Refining a minibinder against a Streptococcus parauberis DUF1697 protein

The target is a DUF1697 domain-containing protein from Streptococcus parauberis, and the sequence shown may be just one domain of it.

Target sequence: MDFILLLRGINVGGNHSVKMAELKENLTNLELDNVTSYINSGNLFFSSLESQDALQVMLESYFKNNYSFDIPFLLISQTDYQKEFEALPEWWQEDYFRKNALFFLPNTKNEDIDNFLEIANFSQDELIHIGEFAIYWIIKKEGAYPQSFYHTKFIKTKLYKLVSIRNFKTAYYLAFKQKHK

Starting design, a 65-residue minibinder: MAFFKGNSPAARALRYHFEEHPEAAVELLPEEIHDFSEETKREVVAAFIAVKPELKKELEELLKQ

Structure prediction before any mutation:
Amino acid sequence: MDFILLLRGINVGGNHSVKMAELKENLTNLELDNVTSYINSGNLFFSSLESQDALQVMLESYFKNNYSFDIPFLLISQTDYQKEFEALPEWWQEDYFRKNALFFLPNTKNEDIDNFLEIANFSQDELIHIGEFAIYWIIKKEGAYPQSFYHTKFIKTKLYKLVSIRNFKTAYYLAFKQKHK
Amino acid sequence: MAFFKGNSPAARALRYHFEEHPEAAVELLPEEIHDFSEETKREVVAAFIAVKPELKKELEELLKQ
């Protein structure tokens, strides 16, 4: 079964450095198959016959024992994520100023999403879709971005700390293992 | 204020984040910088260093890839 491993907050500084080549080698030594990565923002792919729950426990132990800092991460089925991506609303595929996927970290509860939606005040130029794996957000035009809820308020919410953000090019690559045009 | 020449939507969005939320903008850099030209990467890193000089070492690491 094919998995996507997303790390949050890596390679933004020397004390949070995660070398992708070293990580891939170490994950291969943990008997994960076909370990690859995409860019340096912590997007990894592998195959395994182990259950997702067993992999979660193993990865939690690995990151705790091999780094002196916390690395929030999420593990998702690539097949299930690809199905979600392909079923997203048509507007997700349209050419807009910015499109981001806000992937839920494992500690995100449905209550956290519900509380966020009660306080969210997205502008008329913003659209969202709540998926199983992420909130999918777009903003239609640049002129609306500086005043958008996403830009001005979202970073201050609890949910901001409960997601790992990727742009559309990355979200597409996670689904298809191909660069978007 | 810091300036960089990238004209892509990604570069312009990063500039808006940088001006209002520099800490959050630094967190987004490893992903966003990937598609910039080498010249734009250097300009972006220099702009962030000018505003967040305490992160100079970390920001320069983004150029070593």

All structures and binding outcomes here are computed, and none has been measured.

Two binder helices make most of the initial contacts. Helix 1 runs from the target's strand residues Phe97 and Arg98 across a helical surface bearing Glu142, Tyr145, Pro146 and His151. Helix 2 lies against target loops around Val12 and Ile39, and its acidic side chains pair with the target's Arg8, Arg98 and Lys169. Each round tests one mutation on the baseline, the best design so far.

Round 1. P30L replaces a helix 2 proline that rests against the target's Val12 and Ser41. Here's the takeaway for P30L: predicted binding holds steady, and the baseline stays. Leucine keeps Ser41 and trades Val12 for Asn11, while the binder's Ala24 loses target Ile155 and its Glu27 loses a hydrogen bond to target Tyr160. The site seems to accept a larger nonpolar group without rewarding it.

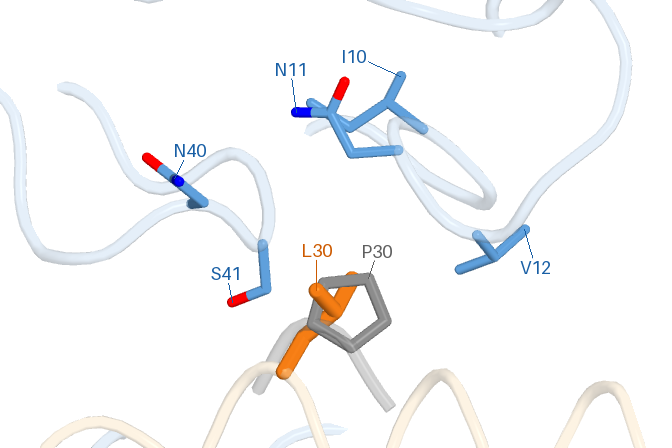
P30L near the target's Asn11, Val12 and Ser41, with the old side chain gray, the new one orange and target residues blue. In every panel, a dashed line is a polar contact in that particular model; a bond that most other predictions lack is treated as absent in the text.

Round 2. E31F changes a helix 2 glutamate that touches the target's Ile39, Arg166 and Asn167 and hydrogen-bonds to Thr170 and the Asn167 backbone. Here is the call for E31F: predicted binding is down. The variant cannot be placed reliably on the target, so its contacts are unknown. A phenyl ring cannot replace those hydrogen bonds, which probably explains the loss.

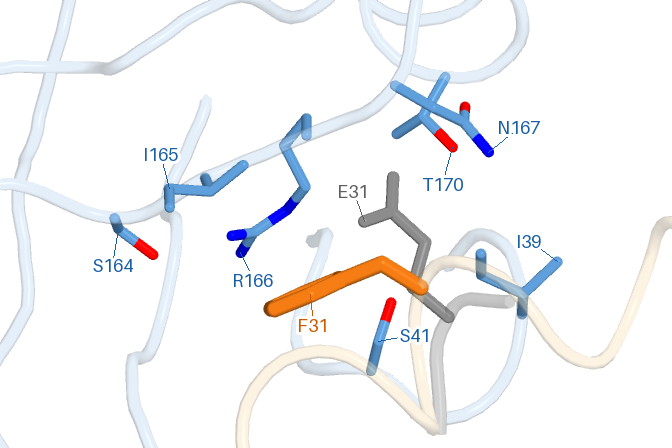
E31F with the target's Ile39, Arg166, Asn167 and Thr170.

Round 3. V26S puts a small polar residue in place of a helix 2 valine that only grazes the target's Val12. From what the model says, V26S likely diminishes binding sharply. No dependable bound structure emerges. So faint a contact hardly accounts for the drop, and nonpolar bulk here may instead support the binder's own fold.

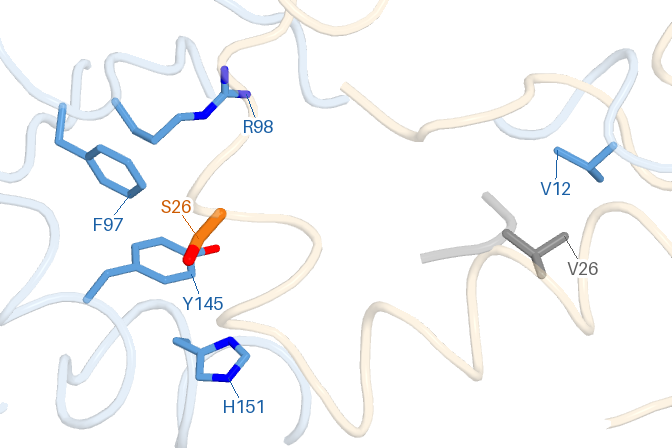
V26S laid onto the earlier design's pose, with target residues including Val12, Phe97 and Tyr145.

Round 4. V26L gives the same valine, at the fringe of target Val12, a larger nonpolar replacement. Variant V26L behaves in the prediction as an improved binder and becomes the baseline. Leucine still only brushes Val12, but the binder's His17 gains contact with target Ile155. Taken with the serine result, this suggests that hydrophobic bulk at position 26 helps indirectly, perhaps by settling the helices against each other.

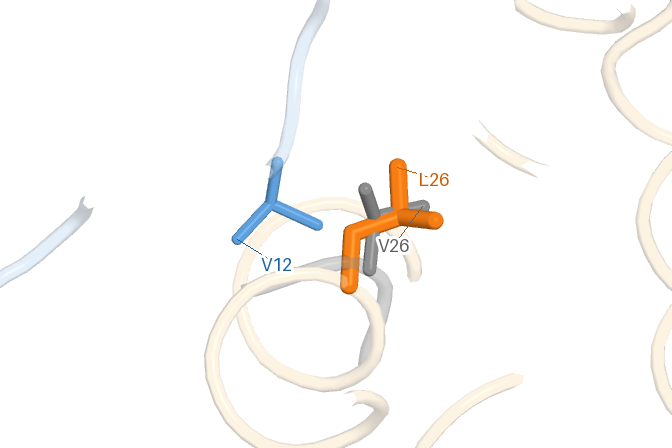
V26L beside the target's Val12.

Round 5. E58I alters a helix 4 glutamate lying against the target's Gly13 and Gly14. The takeaway for E58I is that modelled binding deteriorates. Isoleucine touches both glycines, and the binder's Glu20 gains a hydrogen bond to target His151. However, the binder's His17 loses target Ile155, and its Glu27 loses the salt bridge to target Arg8. A glycine loop offers mostly polar backbone, so a branched hydrophobe may sit poorly there and shift the binder.

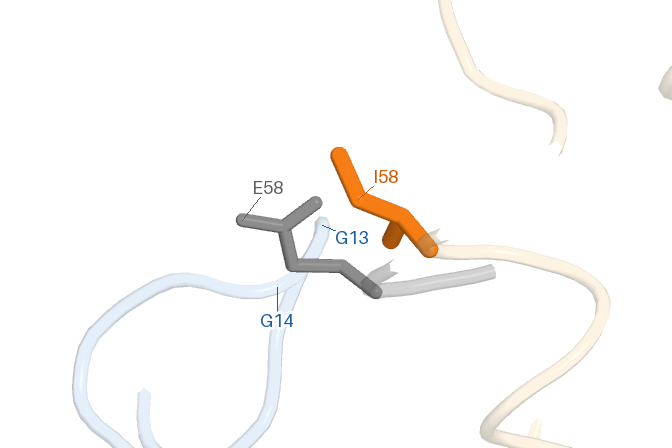
E58I against the target's Gly13 and Gly14.

Round 6. L62K introduces a charge at a helix 4 leucine that has only marginal contact with the target's Asn11. The call for L62K is that predicted binding is far down. The model finds no trustworthy placement for this variant. The old target contact explains little, but the leucine may help hold the binder's helices together, a job for which lysine is poorly suited.

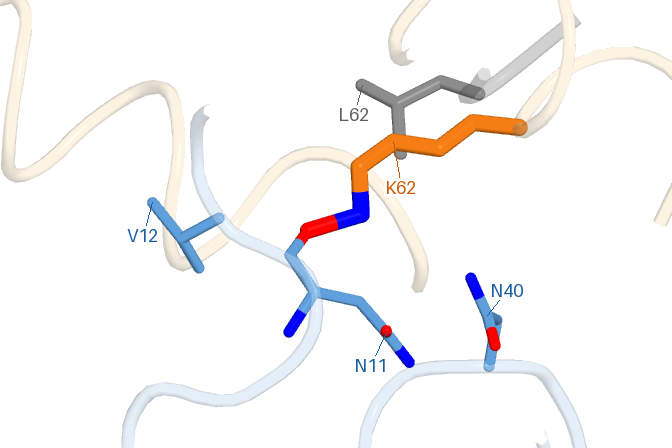
L62K near the target's Asn11, Val12 and Asn40.

Round 7. E31R reverses the charge of the helix 2 glutamate that hydrogen-bonds to the target's Thr170 and Asn167 backbone. According to the model, E31R likely weakens binding severely. As with phenylalanine, the bound arrangement is too uncertain to read. Both replacements remove a hydrogen-bond acceptor, and arginine also brings positive charge toward target Arg166, which could explain the larger penalty.

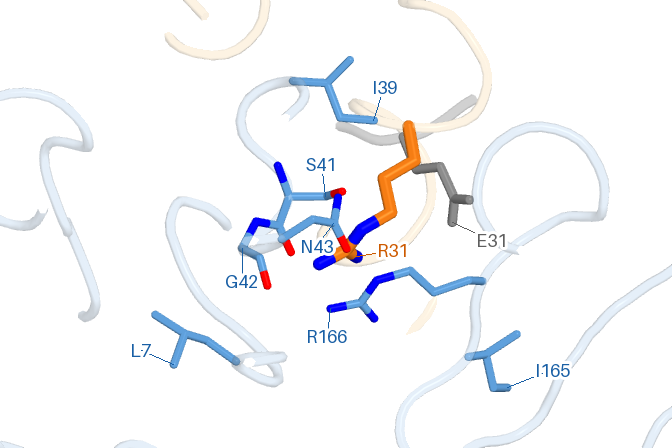
E31R laid onto the earlier design's pose, with the target's Ile39, Ser41, Ile165 and Arg166.

Round 8. E20R swaps a helix 1 glutamate that leans on the target's His151 for a longer, positive residue. Variant E20R comes out as a compromised binder in the model. Arginine touches His151 and reaches Thr152 as well, but the binder's His17 loses target Ile155. The histidine may prefer an acidic neighbor, and touching more target residues does not make up the difference.

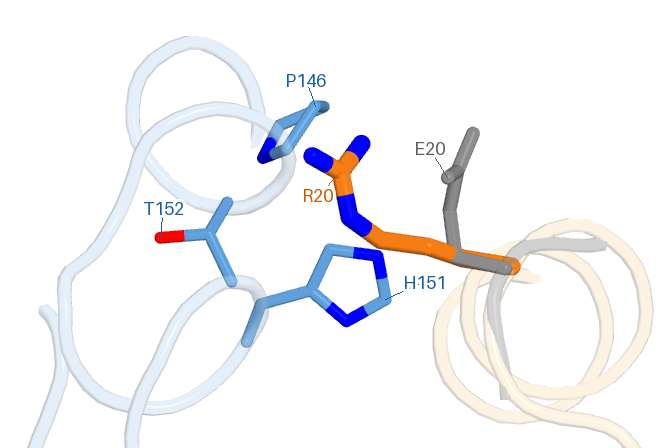
E20R with the target's Pro146, His151 and Thr152.

Round 9. P9G removes the helix 1 proline ring that sits against the target's Phe97. Here's the takeaway for P9G: computed binding deteriorates. Glycine keeps only a trace of that contact, and the binder's His17 loses target Ile155, although its Glu27 picks up target Val12. Proline probably supplies both a nonpolar face for the aromatic ring and rigidity near the start of the helix.

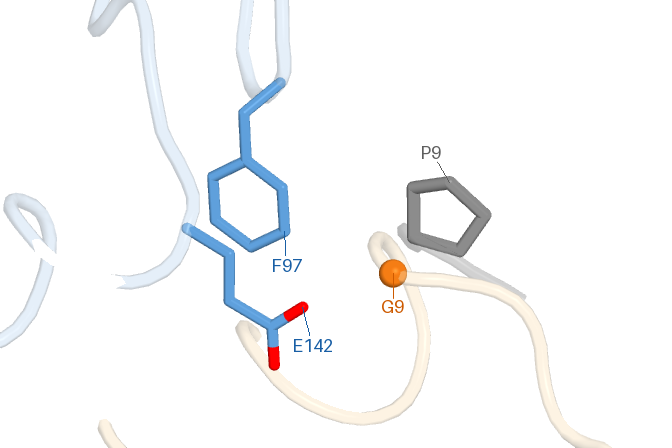
P9G near the target's Phe97 and Glu142.

Round 10. R12W replaces the helix 1 arginine that forms a salt bridge with the target's Glu142. Here is the call for R12W: modelled binding is down. Tryptophan touches both Phe97 and Glu142, but the charge pair is gone, and the binder's Tyr16 loses its hydrogen bond and other contact with Glu142. The added aromatic surface apparently cannot repay those polar interactions.

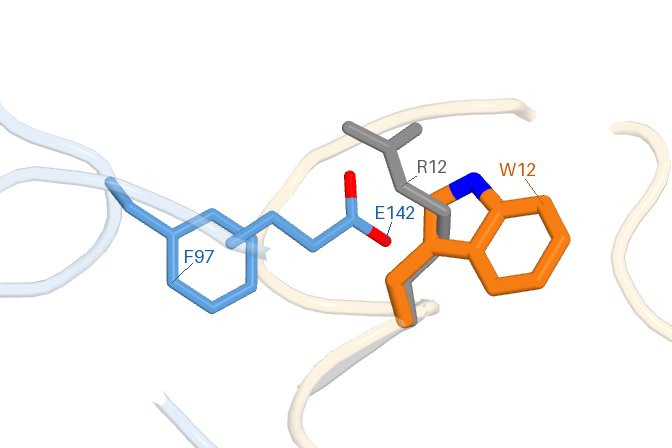
R12W with the target's Phe97 and Glu142.

Round 11. Q65R changes the binder's last residue, a glutamine that touches and hydrogen-bonds to the target's Asn40. From what the model says, Q65R likely diminishes binding. Arginine finds no lasting partner on the target. The binder's His17 gains contact with target His151, but its Glu20 loses that histidine and its Leu28 loses target Ile165. Arginine's length or charge may be a poor match for Asn40.

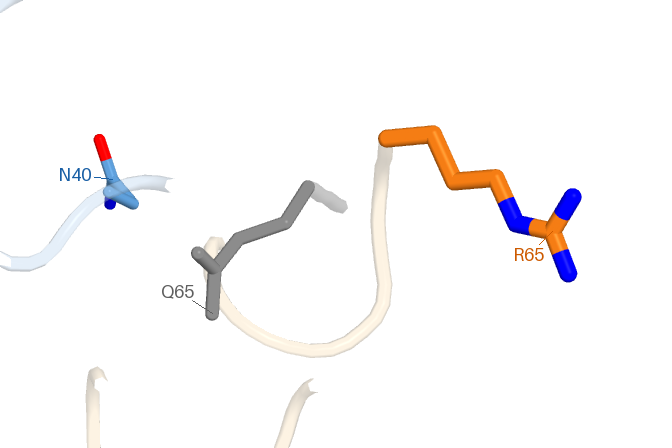
Q65R near the target's Asn40.

Round 12. A10W greatly enlarges a helix 1 alanine that just reaches the target's Arg98. Variant A10W is predicted to be a compromised binder. Tryptophan does settle against Arg98, often a favorable partner for an aromatic ring, but the binder's Tyr16 again loses its hydrogen bond and contact with target Glu142. The bulky ring may nudge helix 1 out of position.

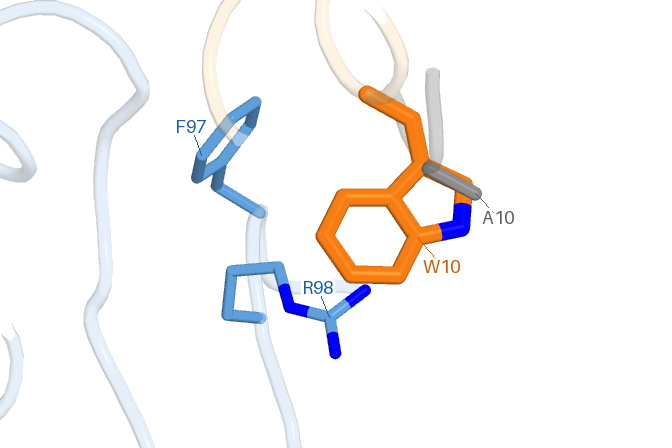
A10W with the target's Phe97 and Arg98.

Round 13. H21A trims a histidine in the loop after helix 1 that touches the target's His151 and Ile155 and hydrogen-bonds to the His151 backbone. The takeaway for H21A is that predicted binding deteriorates. Alanine scarcely reaches Ile155 and loses the hydrogen bond, while the binder's His17 also parts from Ile155. The histidine seems to secure this end of the helix through both its size and its polarity.

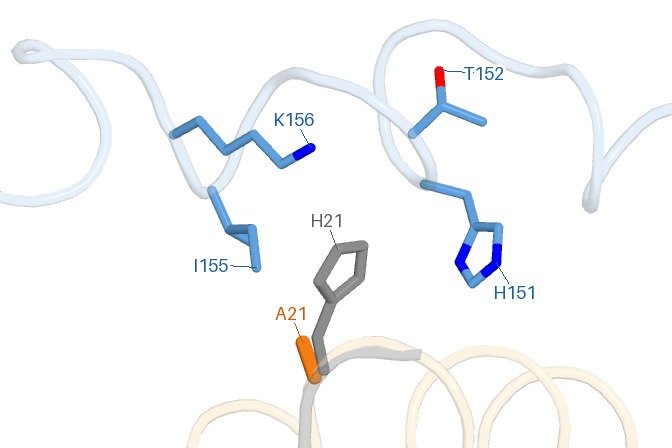
H21A near the target's His151, Thr152, Ile155 and Lys156.

Round 14. R12Y offers a hydroxyl-bearing ring in place of the helix 1 arginine paired with the target's Glu142. The call for R12Y is that computed binding is down. Tyrosine touches Glu142 without a salt bridge. The binder's Tyr16 gives up Glu142, hydrogen bond included, and gains target His151, which the binder's Glu20 loses. Both aromatic replacements thus suggest that arginine supplies a useful charge and keeps Tyr16 well placed.

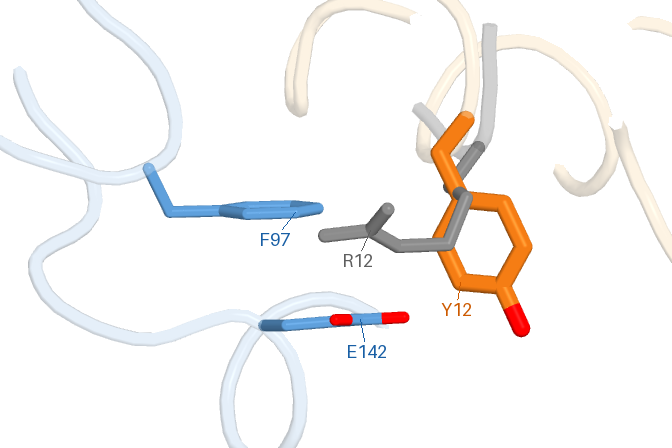
R12Y with the target's Phe97 and Glu142.

Round 15. H17M replaces a helix 1 histidine that hydrogen-bonds to the target's Tyr145 and touches Ile155. In the model's view, H17M likely enhances binding, and it joins V26L in the baseline. Methionine gives up the hydrogen bond but keeps Ile155, and the binder's Leu26 now makes fuller contact with target Val12. A flexible nonpolar chain plausibly suits the isoleucine better than a polar ring, whose contact with it comes and goes in earlier rounds.

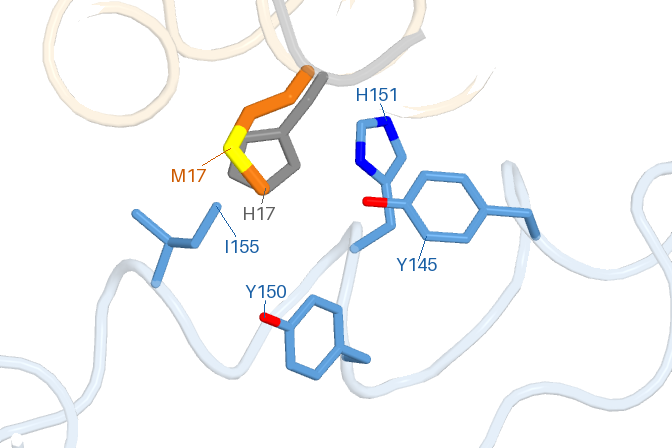
H17M among the target's Tyr145, Tyr150, His151 and Ile155.

Round 16. Q65E makes the terminal glutamine acidic. In the current baseline, that glutamine touches the target's Asn40 without a hydrogen bond. Variant Q65E behaves in the prediction as a binder equivalent to the baseline, so glutamine stays. Glutamate forms a hydrogen bond to Asn40, with no clear benefit. These two similarly shaped side chains appear interchangeable here, whereas arginine does not.

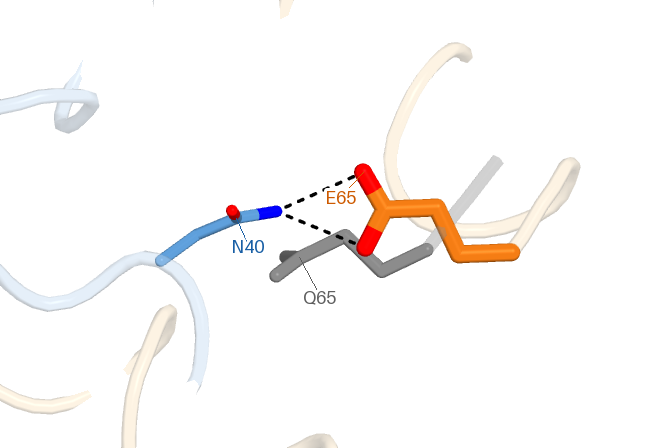
Q65E beside the target's Asn40.

Round 17. E20D shortens the helix 1 glutamate lying against the target's His151 by one carbon. Here's the takeaway for E20D: predicted binding improves, and the mutation enters the baseline. Aspartate keeps the contact and adds a hydrogen bond to His151. The shorter chain probably holds its carboxylate at a better distance with less freedom to wander, which also fits the setback with long, positive arginine.

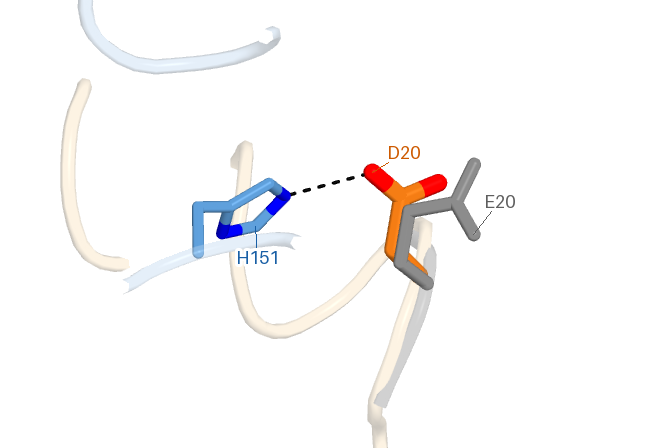
E20D beside the target's His151.

Round 18. E38P places proline at a helix 3 glutamate that has no persistent contact with the target. Here is the call for E38P: predicted binding is flat, and the baseline is unchanged. Proline makes no lasting target contact either. It is probably tolerated because the position lies away from the interface and near the start of a helix, where proline often fits.

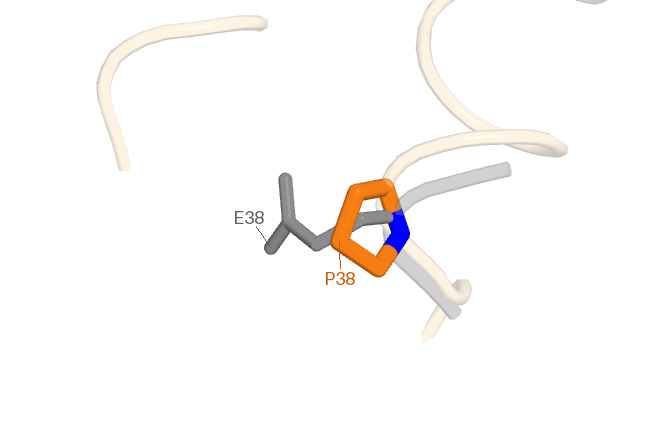
E38P, with no target residue close enough to be drawn.

The best design overall carries V26L, H17M and E20D. Its predicted binding is far better than that of the starting design, and its interface is modelled with confidence.

Final design: MAFFKGNSPAARALRYMFEDHPEAALELLPEEIHDFSEETKREVVAAFIAVKPELKKELEELLKQ

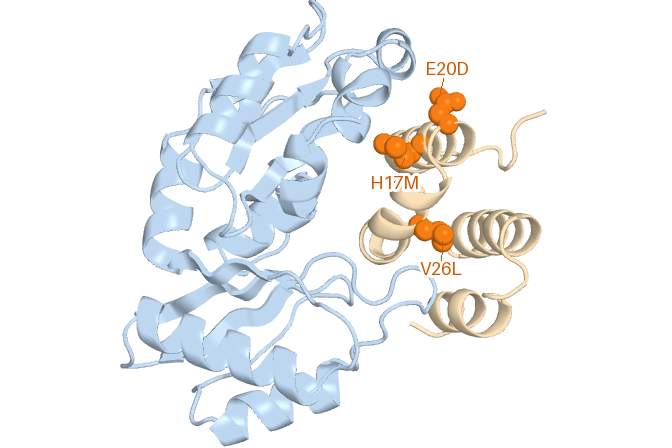
The whole final complex, with the target pale blue, the binder pale orange and the side chains that differ from the start as orange spheres.

Along helix 1, the predictions favor a binder that matches each patch of the target with its own chemistry. Pro9 offers a rigid nonpolar face to target Phe97, while Arg12 and Tyr16 make a salt bridge and a hydrogen bond to target Glu142. Further along, the target's His151 and Ile155 are best served by nonpolar Met17, short acidic Asp20 and the hydrogen-bonding ring of His21.

On helix 2, the predictions favor keeping Glu31 to accept hydrogen bonds from the target's Thr170 and Asn167 backbone. The binder's Glu27, Glu32 and Asp35 pair with the target's Arg8, Arg98 and Lys169 throughout the starting and final structures, though none is tested by mutation. Leucine is favored at binder positions 26 and 62 despite little target contact, possibly for structural support. Glutamate is preferred over isoleucine at 58, and either glutamine or glutamate serves at 65. Positions 30 and 38 tolerate the one change tried at each.

The predictions argue against large aromatics at binder positions 10, 12 and 31, arginine at 20, 31 and 65, trimming the side chains at 9 and 21, and polar or charged residues at 26 and 62. A new contact is favored only when the interactions around it survive.